# A minibinder against a FadR/GntR family transcriptional regulator from Cytophagales

Target sequence: MLQRKSLAQEVADLIKQDIQVGVYSVNEKLPSEPELMKKFGVGRSSVREAVKYLEQSGYVNVVQGVGTHVISTTGHQSLVSTLQQADLTELLEVRQFLETKIVEKAALNRNEDQLERMHVVLQKRNQFAKESRPEETVKADVEFHTILAESCGNRLLYELYKVVSVHLAQFFTERYLETETFIRSQKLHEDLFVQIKAQNPVKALKIIKQIIGTV

Starting binder: SDDDFSADDDDEDLAEVEEILQELLEQAEERLRRSSSPSGRRRIARLASFIRSLLVQVRARRRNRRGAKNSKAFMAYLAAEILAVLLSLSRSQ

Predicted starting complex, target first:
Amino acid sequence: MLQRKSLAQEVADLIKQDIQVGVYSVNEKLPSEPELMKKFGVGRSSVREAVKYLEQSGYVNVVQGVGTHVISTTGHQSLVSTLQQADLTELLEVRQFLETKIVEKAALNRNEDQLERMHVVLQKRNQFAKESRPEETVKADVEFHTILAESCGNRLLYELYKVVSVHLAQFFTERYLETETFIRSQKLHEDLFVQIKAQNPVKALKIIKQIIGTV
Amino acid sequence: SDDDFSADDDDEDLAEVEEILQELLEQAEERLRRSSSPSGRRRIARLASFIRSLLVQVRARRRNRRGAKNSKAFMAYLAAEILAVLLSLSRSQ
């Protein structure tokens, strides 16, 4: 694979990595252009291009005569790329945080169309699992949880879950070559659906924690 | 799309975000209390400071919701920052 990164892009990526790991915090001022030139062993034009790239990408704000300040650790197009660097353990911890919030709100906010779609996809999940069709089973399982996220009524939680779910589906497809785990957990998923339908967030929360704990 | 109902819907979403950020701040502060490594403590303290800055932004947005612009862009920004916080907390365990 051919690398087409300029020297300026290499410097920008190094600064971006420092921002992402907390070397420079939001509102913190970056080193000056001369300091960056010395630090990276590059000329002024490369530093200026790197800072301009970071500004255009949403990581910093340049104030002439004052300096360059960090405004974001993720920039404008960071959600997907951040998740691509996450491992399965990290994704499962993010999933647990999101789904516990989602389930409580879904029990309160779900509508009849969402309930029908949940029910249908749970039936497909069980059918595919019994037919030993792991890819279709994973897809149905992820779709059930995605409808649950939609049902919570919060746009941020739903958008976050949709992106996380794509990456989870990829890991689960690679991990689960058989469907026995999904067969064993079908009862818990059906019990969760019952509590969502009954609008019981307390019981729904207990069940989702059991579901997530068996992965 | 940018009527009074849109602003109230945005505030409901932002109220949930504020609650999420407060919970994440508490987790970061608990990690700081448990950390014994000087570099680990500095990293967690910076994360806590970052979460506090996000809370300031959210609270300011909620106070000025009639004048707020580009709510979709702000929500996308918050989503990205919250994900970064979640991954940073996971990695510092």
């Amino acid at each position: 694979m051919l690398q087409r990164k300029s020297l300026a892009q290499e410097v920008a990526d190094l600064i971006k990595q420092d921002i992402q790991v907390g070397v420079y915090s939001v509102n913190e001022k970056l080193p000056s252009e001369p300091e960056l030139m010395k630090k990276f062993g590059v000329g002024r034009s490369s530093v200026r291009e790197a800072v301009k790239y970071l500004e255009q990408s949403g990581y910093v704000n340049v104030v002439q005569g004052v300096g360059t300040h960090v405004i974001s650790t993720t920039g404008h197009q960071s959600l997907v790329s951040t998740l691509q660097q996450a491992d399965l353990t990290e994704l499962l911890e993010v999933r647990q945080f999101l789904e516990t919030k989602i389930v409580e709100k879904a029990a309160l906010n779900r509508n009849e169309d969402q309930l029908e779609r949940m029910h249908v996809v749970l039936q497909k999940r069980n059918q595919f699992a019994k037919e030993s069709r792991p890819e279709e089973t994973v897809k149905a399982d992820v779709e059930f949880h995605t409808i649950l996220a939609e049902s919570c009524g919060n746009r941020l939680l739903y958008e976050l879950y949709k992106v996380v779910s794509v990456h989870l589906a990829q890991f689960f497809t690679e991990r689960y070559l058989e469907t026995e785990t999904f067969i064993r957990s079908q009862k818990l998923h059906e019990d969760l659906f019952v509590q969502i339908k009954a609008q019981n967030p307390v019981k729904a929360l207990k069940i989702i924690k059991q579901i997530i704990g068996t992965v | 799309s940018d009527d009074d109902f849109s602003a109230d819907d945005d505030d409901e979403d932002l109220a949930e975000v504020e609650e999420i950020l407060q919970e994440l701040l508490e987790q970061a502060e608990e990690r700081l209390r448990r950390s014994s490594s000087p570099s680990g403590r500095r990293r967690i303290a910076r994360l806590a400071s970052f979460i506090r800055s996000l809370l300031v932004q959210v609270r300011a947005r909620r106070r000025n919701r009639r004048g707020a612009k580009n709510s979709k862009a702000f929500m996308a920004y918050l989503a990205a920052e919250i994900l970064a916080v979640l991954l940073s907390l996971s990695r510092s365990q």

All structures and outcomes below were computed and have not been tested experimentally.

## Binder helices 2 and 3

The first mutant combined F50R in helix 2 with A84I in helix 3. Phe50 had packed against target Val26 and Thr73, while Ala84 had grazed Thr74. Introducing the pair improved predicted binding, and the mutant became the baseline. Arg50 only brushed target Ser78, whereas Ile84 settled against Ser78 and Leu79. The larger nonpolar side chain at 84 plausibly helped, although neither substitution was tested alone.

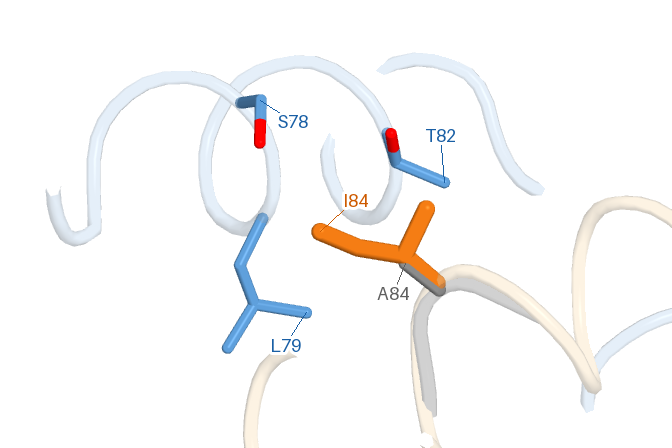
A84I beside target Ser78, Leu79 and Thr82, with the old binder overlaid on the new pose, the old side chain gray, the new one orange and target residues blue. Here and below, any dashes link polar atoms that lie close in one sampled model; only those that persist from model to model count as bonds in the text.

R46N, Y77Q and L87V came next. Arg46 had no lasting target contact, Tyr77 lay on target Ile71 and Ser72, and Leu87 met Thr82, Leu83, Glu90 and Val94. Modelled binding stayed put, as did the baseline. Asn46 remained free, Gln77 kept Ile71, and the shorter Val87 retained only Thr82, so the lost packing appeared dispensable.

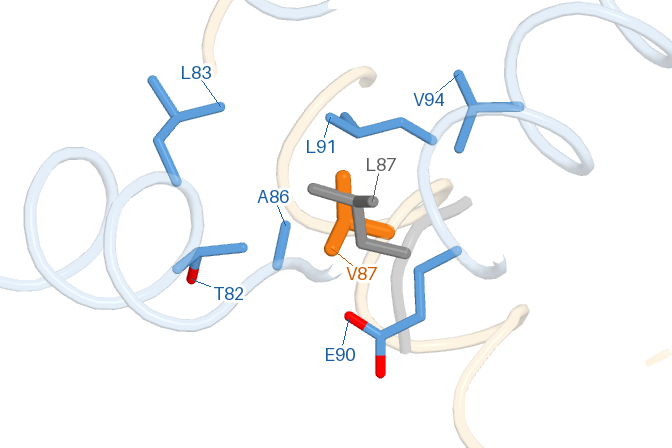
L87V among target Thr82, Leu83, Ala86, Glu90, Leu91 and Val94.

## The binder's N-terminal loop and helix 3

F5R replaced a loop phenylalanine that rested on target Arg155. The variant brought no predicted gain or loss and was set aside. Arg5 found no stable partner, suggesting that the ring had contributed little.

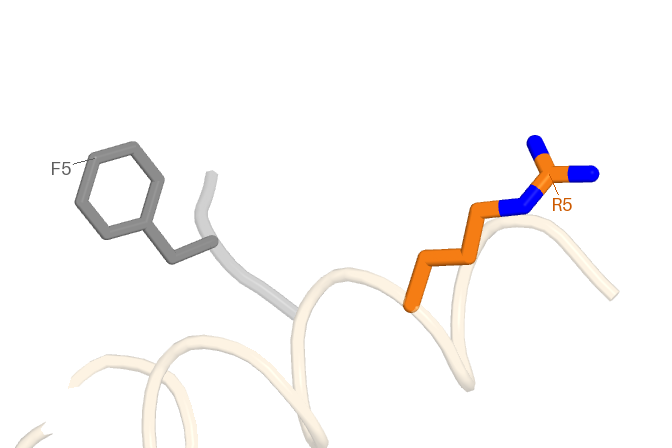
F5R, with the old binder overlaid on the new pose and no target residue near enough to draw.

A79I enlarged a helix 3 residue that contacted target Leu160. Introducing it improved computed binding, and it joined the baseline. Ile79 reached target Leu156 and Glu159 as well as Leu160. This lone substitution probably worked by covering nonpolar surface that alanine's methyl group could not reach.

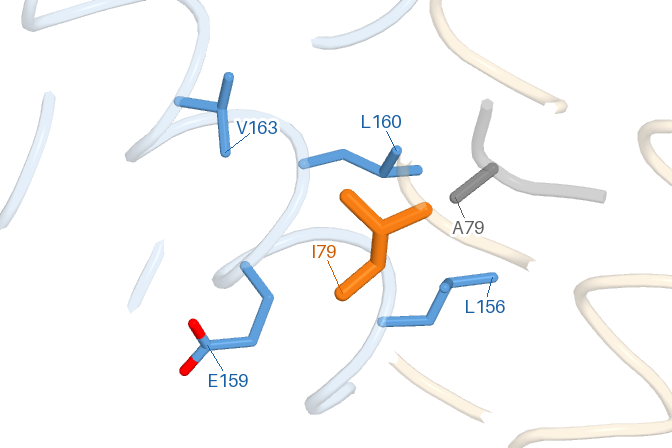
A79I beside target Leu156, Glu159, Leu160 and Val163.

The next mutant carried D13S, S49E and S90A. Asp13 lightly touched target Asn154, Arg155 and Leu156, Ser49 had no regular partner, and Ser90 lay against Glu90 and Glu93, hydrogen bonding to the latter. Predicted binding held level, and the baseline was retained. Ser13 still skimmed the target, Glu49 stayed clear, and Ala90 kept the packing without the hydrogen bond, which therefore seemed inessential.

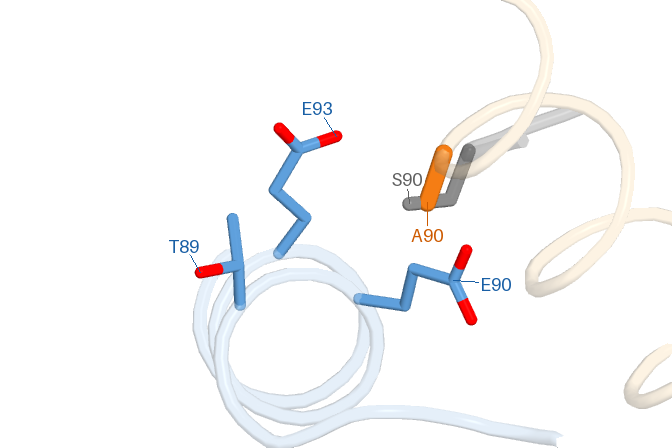
S90A near target Thr89, Glu90 and Glu93.

F5E, L87F and R91N were then combined. In this baseline Phe5 had no persistent contact, Leu87 sat on target Thr82, Leu83, Glu90 and Val94, and Arg91 formed a salt bridge with Glu90. The mutant was modelled as binding about equally well and was not adopted. Glu5 stayed unengaged, Phe87 additionally reached target Ala86 and Leu91, and Asn91 touched Glu90 without the charge pairing. Either these changes offset each other or none mattered much.

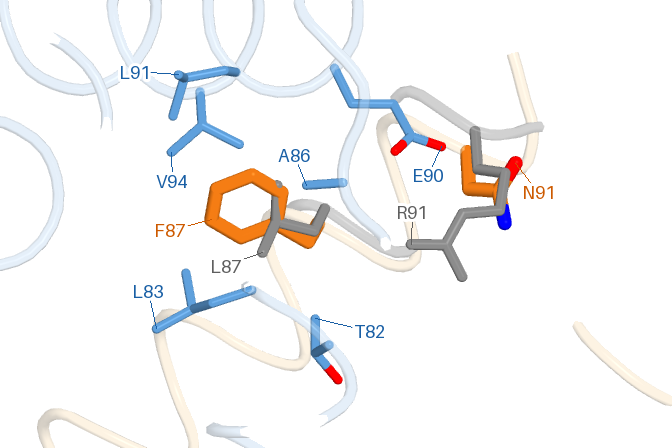
L87F and R91N with target Thr82, Leu83, Ala86, Glu90, Leu91 and Val94.

F5R was retested on this baseline, where Phe5 was unengaged. Introducing it produced no shift in predicted binding, so phenylalanine stayed. Arg5 lay against target Arg155, where any benefit from contact may have been cancelled by their like charges.

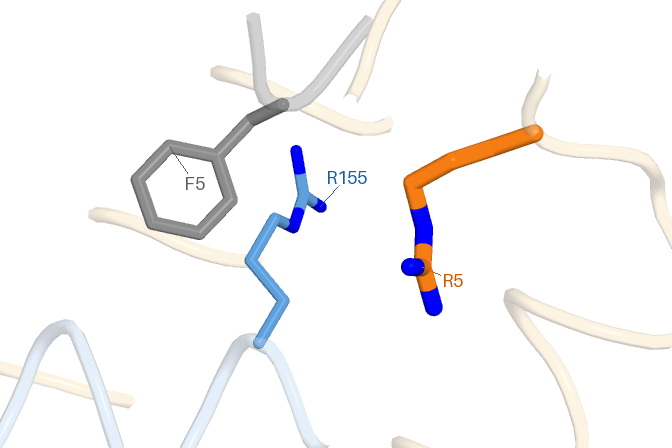
F5R beside target Arg155, with the old binder overlaid on the new pose.

## Helix 3 and the interface margins

F74Y, I79A and A80M altered helix 3 together. Phe74 had contacted target Asn61, Ile79 had covered Leu156, Glu159 and Leu160, and Ala80 had met Leu79. Computed binding went down, and the mutant was dropped. Tyr74 only grazed target Asn27, Met80 added His76, and Ala79 kept just Leu160. Undoing the earlier gain at 79 was the likeliest cause, though the other substitutions may have contributed.

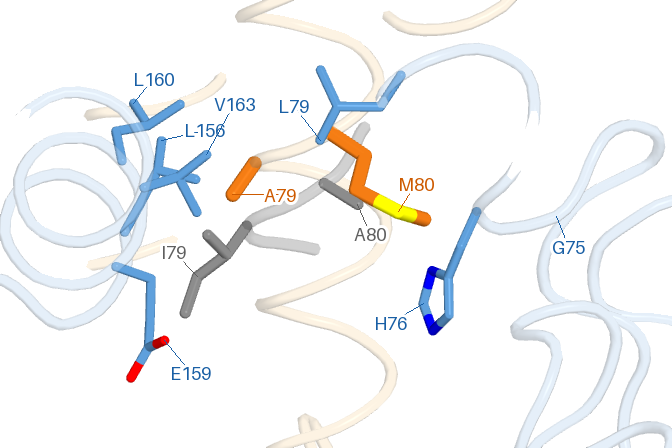
I79A and A80M with target Gly75, His76, Leu79, Leu156, Glu159, Leu160 and Val163.

E81D was paired with L83H. Glu81 had skimmed target Ser72, while Leu83 had nestled against Leu79, Leu160 and Val163. This variant was predicted to bind far worse and was discarded. Asp81 brushed target Gly75. His83 kept leucine's neighbours and hydrogen bonded to the Leu160 backbone, but binder contacts with target Glu55, Asn61 and Ile71 disappeared. Burying a polar ring among nonpolar side chains probably cost more than the bond repaid, although aspartate's weaker preference for helices could also have mattered.

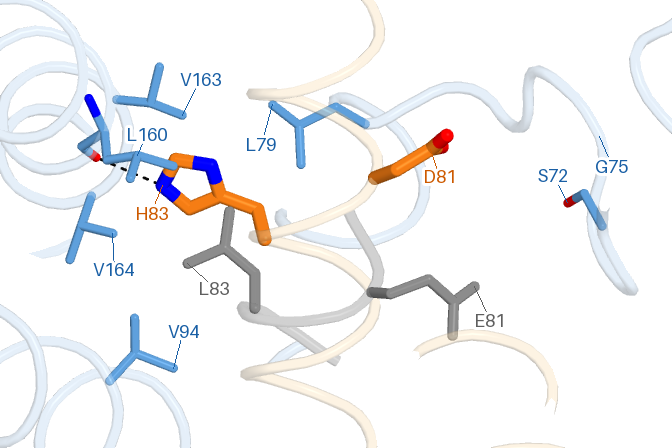
L83H and E81D with target Ser72, Gly75, Leu79, Val94, Leu160, Val163 and Val164.

Q27M, R50D and A68I changed residues that only fleetingly met target Phe97, Ser78 and Val63, respectively. Introducing them left modelled binding, and the baseline, where they were. Met27 still grazed Phe97, and neither Asp50 nor Ile68 held a contact. The tolerated charge reversal at 50 hinted that Ile84, rather than the arginine itself, lay behind the first mutant's gain.

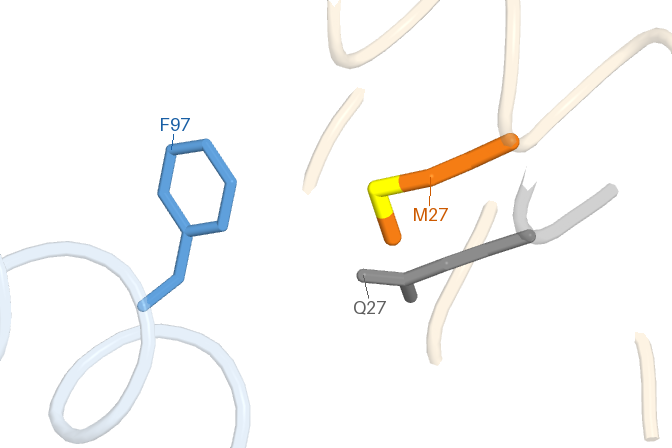
Q27M next to target Phe97.

E12K and E81Q removed glutamates that lightly touched target Asn154 and Ser72, respectively. Predicted binding stayed much the same, and neither was carried forward. Lys12 brushed target Gly153 and Gln81 had no consistent contact. The negative charges at these marginal sites seemed unnecessary.

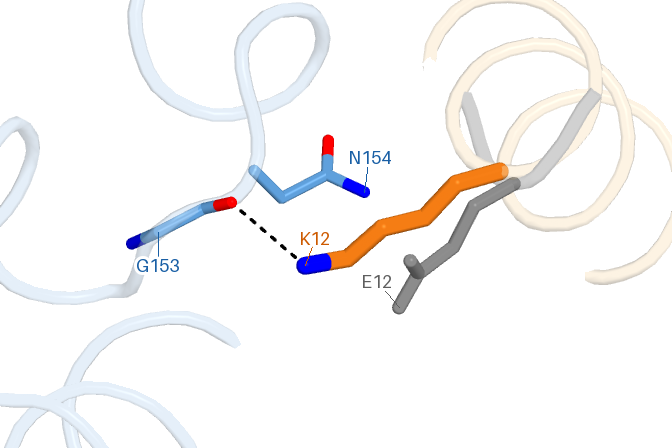
E12K near target Gly153 and Asn154.

Another mutant combined F74Y, Y77H and L83M. Phe74 lay on target Asn61, Tyr77 packed against Ile71 and hydrogen bonded to its backbone, and Leu83 met Leu79, Leu160 and Val163. The variant showed no computed gain or loss, and the baseline stood. Tyr74 moved to target Ile71, His77 preserved the hydrogen bond, and Met83 extended leucine's contacts to Val164. Tolerance of methionine fitted a need for nonpolar character at 83 rather than one exact shape.

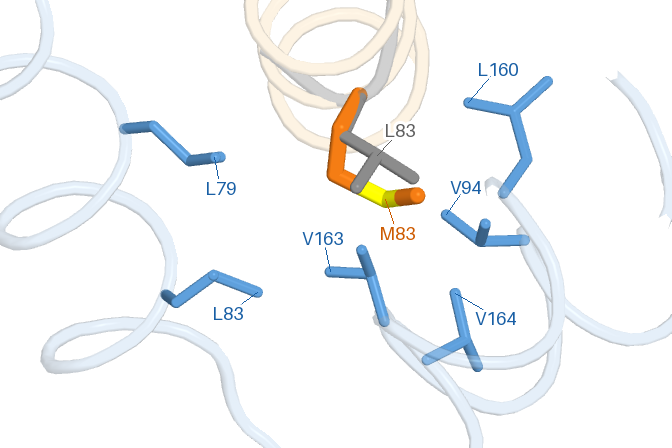
L83M among target Leu79, Leu83, Val94, Leu160, Val163 and Val164.

## Helix 1 and the target's Asn154–Leu157 segment

E16M, V17A and Q93N were made together. Glu16 lay against target Lys105, Asn154 and Leu157, forming a salt bridge with the lysine. Val17 rested on target Leu156, and Gln93 had no lasting contact. Introducing the set improved predicted binding, making this the new baseline. Met16 gave up the salt bridge but added Leu156, Ala17 only grazed that leucine, and Asn93 stayed free. New hydrogen bonds joined the binder's Glu12 backbone to target Asn154, and its Asp13 to the Leu156 backbone. Methionine's nonpolar reach and alanine's small size may have let helix 1 seat better, but their effects were not separated.

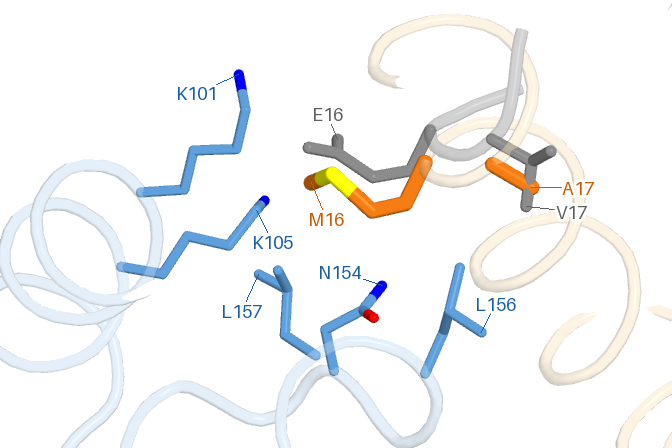
E16M and V17A with target Lys101, Lys105, Asn154, Leu156 and Leu157.

F5R was tried again, with Phe5 now back on target Arg155. Modelled binding stayed put, and the substitution was left out. Arg5 sat close to the similarly charged Arg155 without evident penalty, perhaps because a terminal loop adjusts easily.

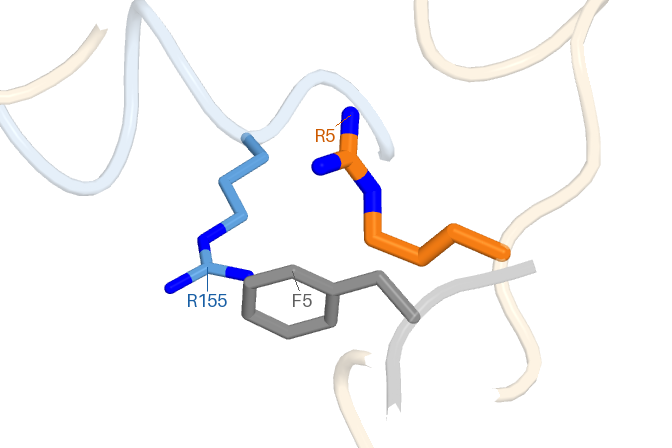
F5R next to target Arg155.

F5L and A17F replaced the ring lying on target Arg155 and the alanine skimming Leu156. This variant was predicted to bind far worse and was rejected. Leu5 held no contact. Phe17 packed against target Leu156, but the hydrogen bonds from binder Glu12 and Asp13 to target Asn154, Arg155 and Leu156 were lost. Since position 5 had tolerated other substitutions, the likelier cause was the bulky Phe17 displacing helix 1.

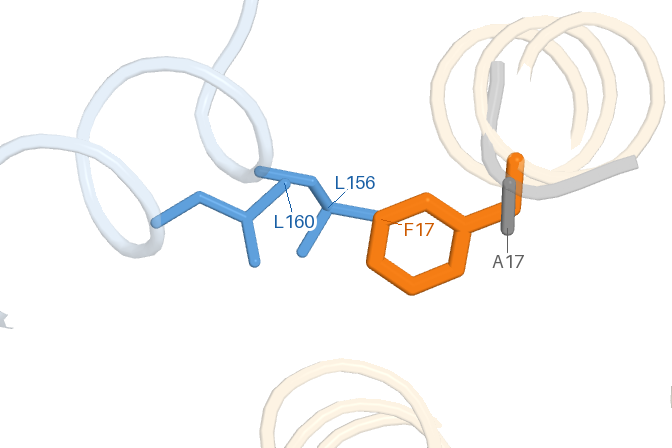
A17F beside target Leu156 and Leu160.

## The interface as a whole

The best design carried E16M, V17A, F50R, A79I, A84I and Q93N. It was predicted to bind far better than the starting binder, with a confidently modelled interface.

Final binder: SDDDFSADDDDEDLAMAEEILQELLEQAEERLRRSSSPSGRRRIARLASRIRSLLVQVRARRRNRRGAKNSKAFMAYLIAEILIVLLSLSRSN

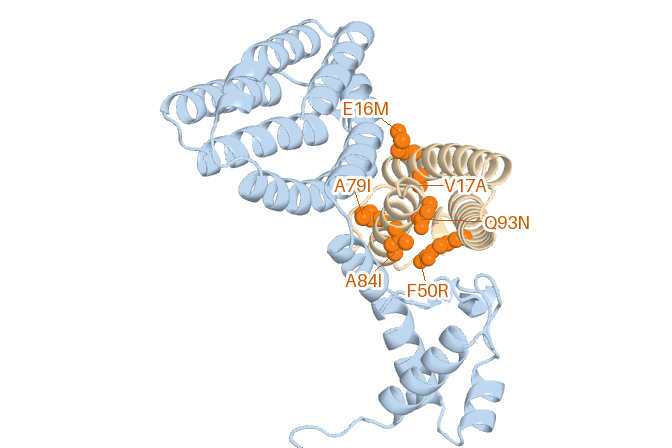
The final complex, with the target pale blue, the binder pale orange and side chains that differ from the start shown as orange spheres.

The predictions favored a nonpolar face on binder helix 3. The clearest evidence was for isoleucine over alanine at 79, against target Glu159 and Leu160. Combined mutants supported leucine or methionine at 83, facing target Leu79, Leu160 and Val163, and isoleucine at 84, on Ser78 and Leu79. Position 87 accepted nonpolar side chains from valine to phenylalanine. Binder Ile20, Leu24 and Leu86 covered target Phe97 but were never varied.

On helix 1, the predictions favored methionine at 16 together with alanine at 17, an arrangement in which binder Glu12 and Asp13 hydrogen bonded to target residues 154–156. Substitutions at binder positions 5, 27, 46, 49, 68, 90 and 91 appeared to matter little. The features to avoid, each inferred from a combined mutant, were a return to alanine at 79, a polar ring at 83 and a bulky aromatic side chain at 17.